Side-chain changes in a minibinder against an acetyltransferase

The target is an acetyltransferase of the isoleucine patch superfamily.

Target sequence: MRERMLAGELYLATDPELVELLERSQRILHTFNLSGPDATLERQSLIQELFGAIGIGSEVKPPFRCDYGFNIVAGERLFINYDCVILDCNRVRLGDRVLIGPKVQIYTATHPLNPTQRRDGWESALPVEIGSDVWIGGGAIICPGVTIGDGATIGAGSVVTRDVPPRVVAAGNPCRVIRHLVESDA

Starting minibinder sequence: GMSIEELSRKVNKVFEKKYGPKAKKKRIPLQLVLNLMYEKGAEPNLESARKAFKELVEKGFSEVFGKDLEKAEKELLELFKEALKEE

All structures and effects on binding described here are computed, not measured.

The first round makes the change Ile4→Tyr in helix 1 of the binder, and predicted affinity decreases as a result. Ile4 only grazes target Ile56, whereas tyrosine packs against it. However, binder Arg9 loses its salt bridge to target Glu76, binder Glu5 comes close to that like charge, and binder Asn35 loses its packing on target Ile56. These costs appear to outweigh the new contact, and the starting design remains the incumbent.

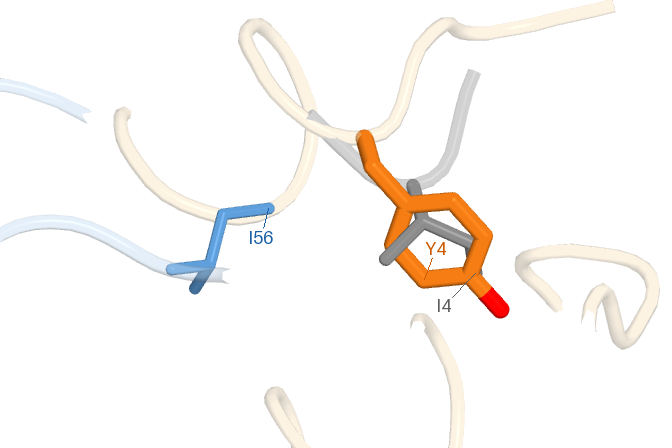
Ile4→Tyr beside target Ile56, with the old side chain in gray, the new one in orange and the target in blue. Each close-up shows one of several predicted models, with close polar atoms joined by dashes; the text follows the consensus of the predictions, so the two can differ.

The Leu32→Phe variant, altered in helix 2, is predicted to engage the target far less strongly than the incumbent does. Leucine rests against Gln44 and Ser45 on a target helix, while the variant cannot be placed with confidence. The ring may be too bulky for this site, although no reliable contacts are available to confirm it.

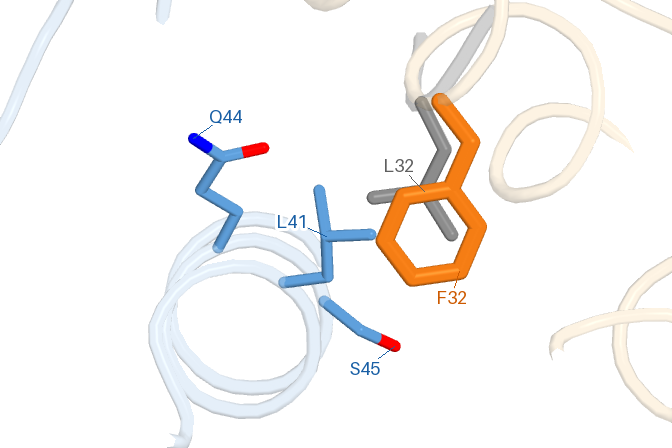
Leu32→Phe with target Leu41, Gln44 and Ser45.

In comparison to the incumbent, the binder carrying Ser8→Phe in helix 1 shows a large loss of predicted affinity. The small serine lies against Ile56 in a target loop, and phenylalanine leaves the binding mode uncertain. A hydrophobic ring suits isoleucine chemically, so lack of room is the more plausible explanation.

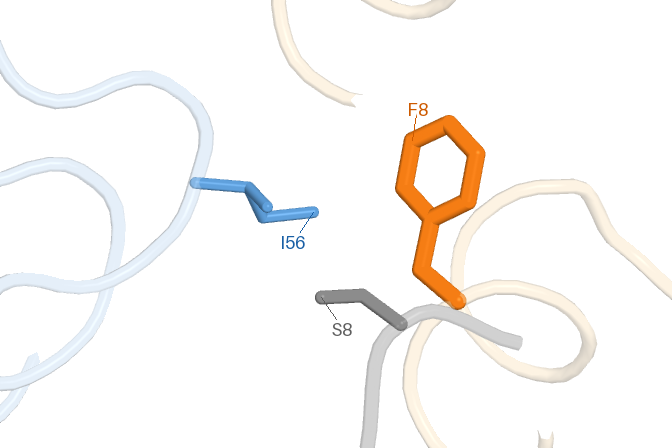
Ser8→Phe with target Ile56.

With Tyr38→Arg in place in helix 2, the target is expected to be engaged far worse than by the incumbent. Tyrosine lies across target Ile56, Gly57 and Arg77, and no dependable arrangement emerges for the variant. Removing the aromatic surface and bringing a positive charge toward target Arg77 could both contribute.

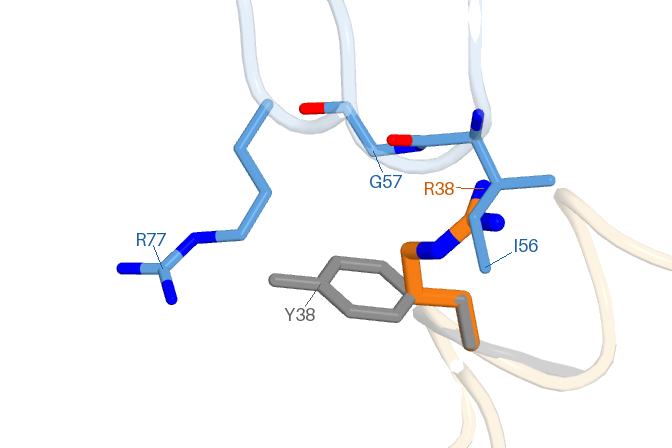
Tyr38→Arg, with the variant superimposed on the incumbent's pose, beside target Ile56, Gly57 and Arg77.

After Leu56→Phe in helix 3 of the binder, predicted affinity roughly holds. Both side chains pack against target Leu41, which suggests that this contact accepts either an aliphatic or an aromatic partner. Elsewhere, binder Asn35 exchanges its packing on target Gln44 for a hydrogen bond. The change brings no clear advantage and is not retained.

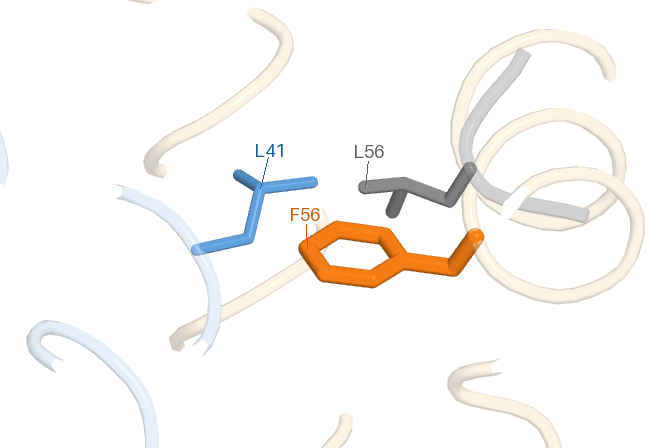
Binder Leu56→Phe with target Leu41.

The Leu34→Ile variant, altered in helix 2, engages the target less strongly in the model than the incumbent does. Either isomer contacts target Ile56, but binder Asn35 no longer packs on target Gln44. Branching nearer the backbone may disturb the local fit of the helix, though the contacts say little about the cause. Leucine stays.

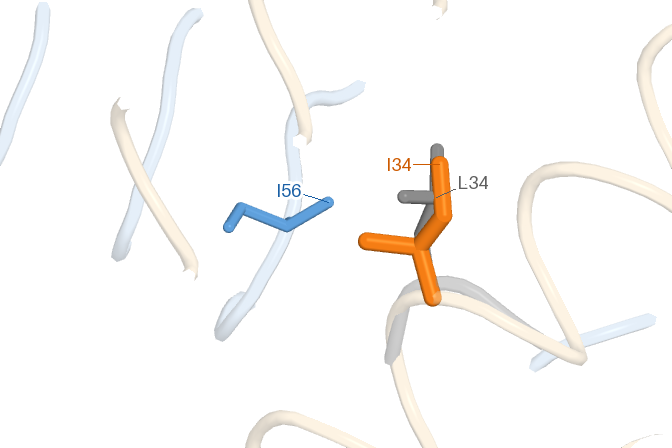
Leu34→Ile with target Ile56.

Relative to the incumbent, the binder carrying Leu32→Glu shows a large loss of computed affinity. Leucine's packing on target Gln44 and Ser45 gives way to a glancing contact with Ser45, and binder Asn35 also loses its packing on Gln44. A carboxylate is costly to remove from water and finds no compensating partner here. Together with the phenylalanine result, this suggests that binder position 32 needs both nonpolar character and a shape close to leucine's.

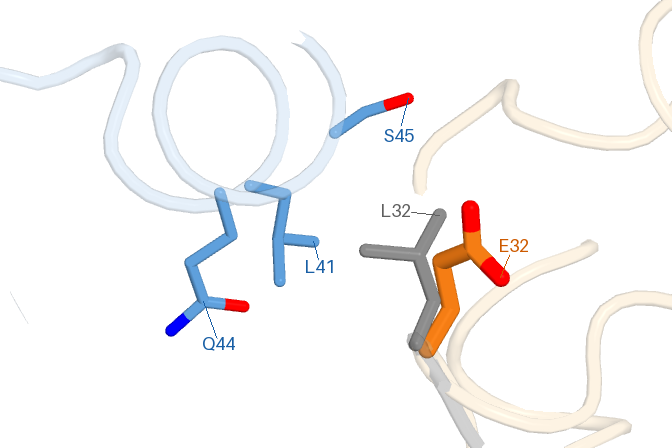
Leu32→Glu with target Leu41, Gln44 and Ser45.

With Arg9→Tyr in helix 1, modelled binding is worse than for the incumbent. Arginine forms a salt bridge with Glu76 on a target strand, whereas tyrosine makes no lasting contact with the target. Binder Glu5 also ends up near target Glu76, and binder Asn35 loses its packing on target Gln44. The arginine, which is kept, probably both attracts the target carboxylate and offsets the binder's nearby negative charge.

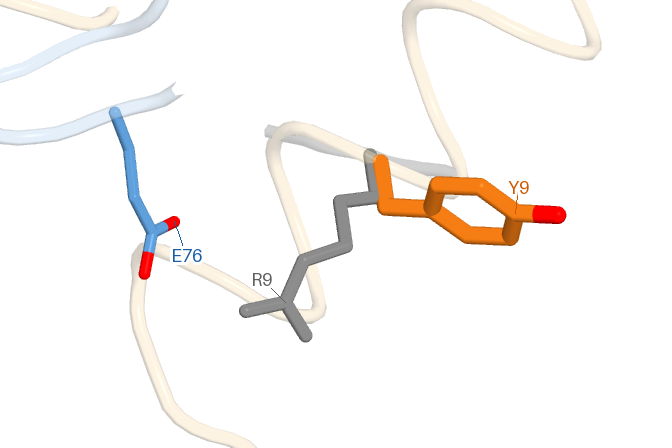
Arg9→Tyr with target Glu76.

As a result of Lys59→Phe in helix 3, predicted affinity decreases. Lysine only brushes target Leu41, while phenylalanine packs against it, and no other contact changes. The contacts therefore do not explain the loss, and an added hydrophobic contact evidently does not guarantee a better prediction. The incumbent is unchanged.

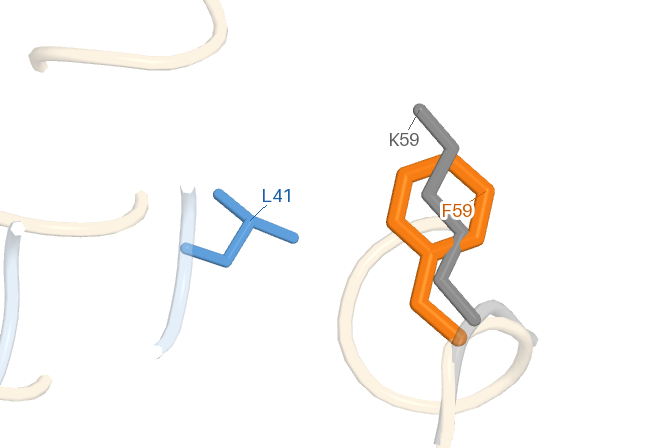
Lys59→Phe with target Leu41.

The Ile4→Met variant is predicted to engage the target about as strongly as the incumbent does. Methionine, like isoleucine, makes only marginal contact with target Ile56, and it is not adopted. Binder Asn35 loses its packing on target Ile56, as it does with Ile4→Tyr, but here the salt bridge from binder Arg9 survives. The comparison points to the disturbed charge pairing as the likelier cost of the tyrosine.

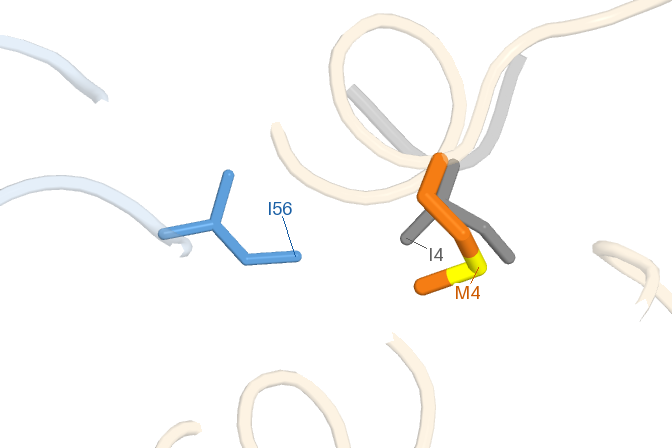
Ile4→Met with target Ile56.

In comparison to the incumbent, the binder carrying Phe61→Met in helix 4 shows a gain in predicted affinity. Phenylalanine packs on target Leu41 alone, whereas methionine also reaches target Glu42, and binder Lys59 now settles against Leu41. Binder Asn35 gains a hydrogen bond to target Gln44 while losing its packing on that residue and on target Ile56. The flexible methionine may follow the surface of the target helix better than a rigid ring can. This variant becomes the incumbent.

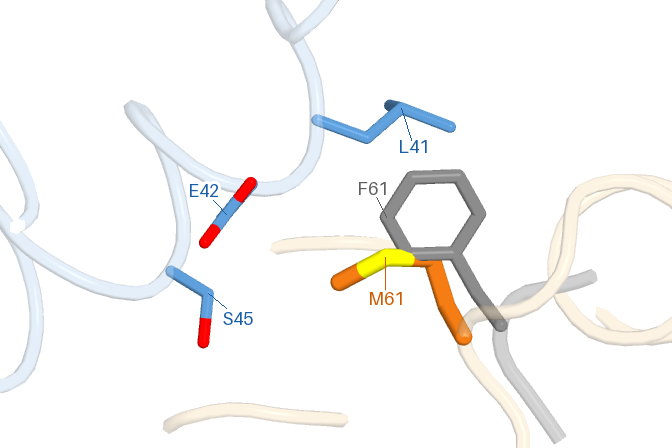
Phe61→Met with target Leu41, Glu42 and Ser45.

With Tyr38→Glu added, the target is predicted to be engaged far worse than by the new incumbent. Glutamate forms a salt bridge with target Arg77 in place of tyrosine's packing across target Ile56, Gly57 and Arg77. Binder Asn35 regains its packing on target Ile56, but both it and binder Glu39 lose their hydrogen bonds to target Gln44, and binder Glu5 lies close to target Glu76. Since residues of either charge fare badly at position 38, the broad, neutral ring seems to matter more than an ion pair.

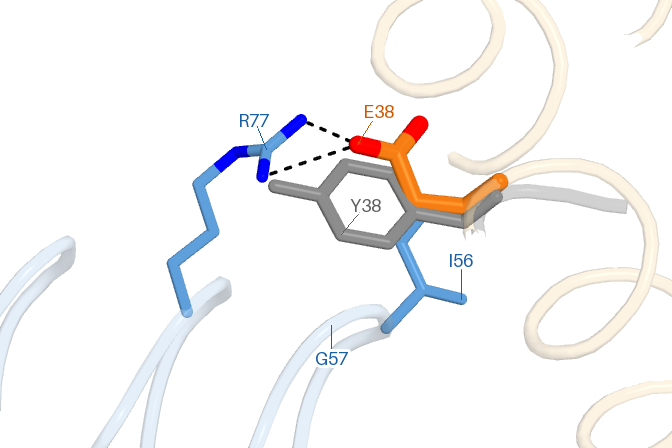
Tyr38→Glu with target Ile56, Gly57 and Arg77.

As a result of Glu5→Phe in helix 1, computed affinity increases. Glutamate rests on target Glu76 alone, while phenylalanine spans target Ile56, Glu76 and Arg77. Binder Tyr38 gives up its packing on target Ile56 and Arg77, so the new ring partly takes over that surface. The gain may come from this packing, from removing a negative charge beside target Glu76, or from both. The change is carried forward alongside Met61.

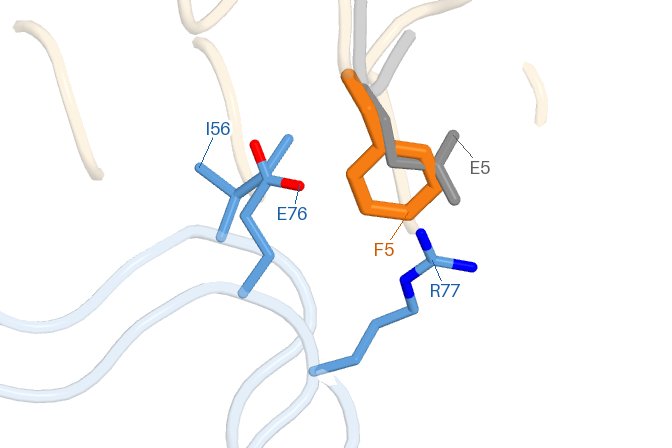
Glu5→Phe with target Ile56, Glu76 and Arg77.

The Gln31→Asn variant, altered in helix 2, is expected to engage the target less strongly than the incumbent does. In the incumbent, glutamine packs on target Gln48 and hydrogen bonds to the backbone of target Ile54. Asparagine keeps the packing but bonds to Gln48 instead, apparently because it is too short to reach the loop. Binder Lys24 also shifts a backbone hydrogen bond from target Gly52 to target Glu49. Weaker anchoring to the loop may account for the loss, and glutamine is retained.

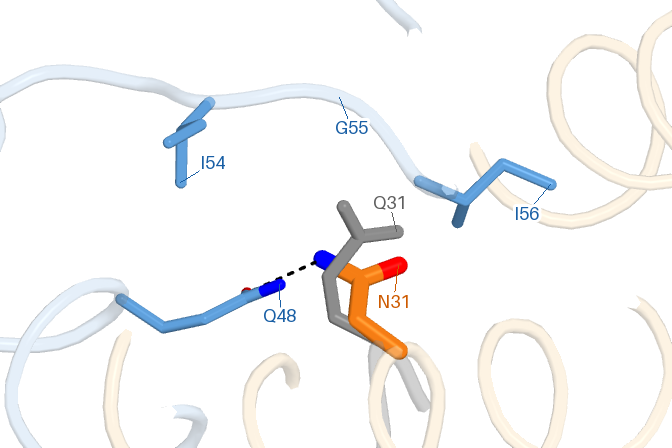
Gln31→Asn with target Gln48, Ile54, Gly55 and Ile56.

Compared with the incumbent, the binder carrying Ile28→Val in helix 2 shows essentially no change in predicted affinity. Valine lies against target Ser45, Gln48 and Glu49 just as isoleucine does, so the extra carbon of isoleucine seems to contribute little. The incumbent stands.

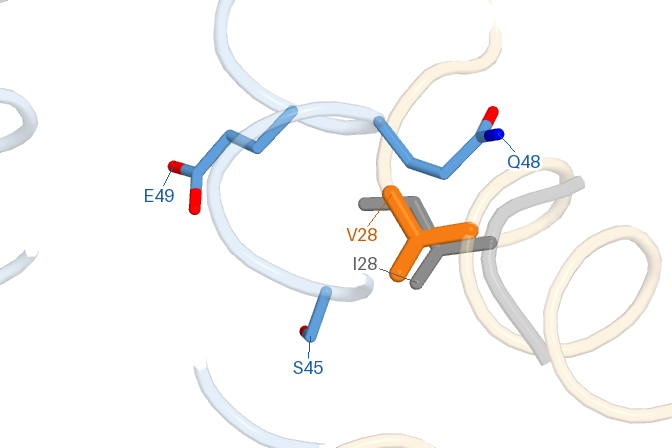
Ile28→Val with target Ser45, Gln48 and Glu49.

The best design overall carries Glu5→Phe and Phe61→Met. It is predicted to bind far better than the starting design, and its interface is modelled with confidence.

Final minibinder sequence: GMSIFELSRKVNKVFEKKYGPKAKKKRIPLQLVLNLMYEKGAEPNLESARKAFKELVEKGMSEVFGKDLEKAEKELLELFKEALKEE

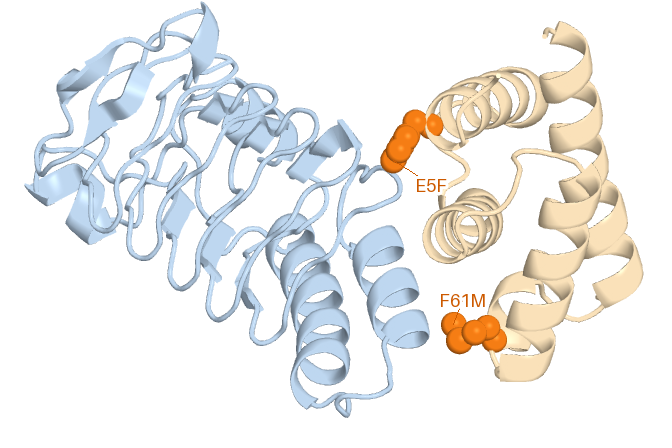
The whole final complex, with the target in pale blue, the binder in pale orange and the side chains of binder Phe5 and Met61 as orange spheres.

The predictions favor a binder whose helix 2 bridges the target helix bearing Gln44 and the target loop around Ile56. Against the helix, they favor leucine at binder position 32 and either isoleucine or valine at 28. Polar side chains with enough reach supply the hydrogen bonds: binder Lys24 to the backbone of target Gln48, Phe51 and Gly52, binder Gln31 to that of target Ile54, and binder Asn35 to that of target Gly57. Binder Asn35 and Glu39 also bond to target Gln44. Of these polar positions, only 31 is tested by substitution. Leucine is preferred to isoleucine at binder position 34, and tyrosine to either charged replacement at 38.

On one flank, the predictions favor phenylalanine over glutamate at binder position 5, a small residue at 8 against target Ile56, and arginine at 9 to pair with target Glu76. On the other, target Leu41 is well served by methionine at binder position 61, leucine or phenylalanine at 56, and lysine in preference to phenylalanine at 59. They disfavor aromatic bulk at binder positions 4, 8 and 32, a carboxylate at 32, a shorter amide at 31, and changes that sacrifice the salt bridge to target Glu76.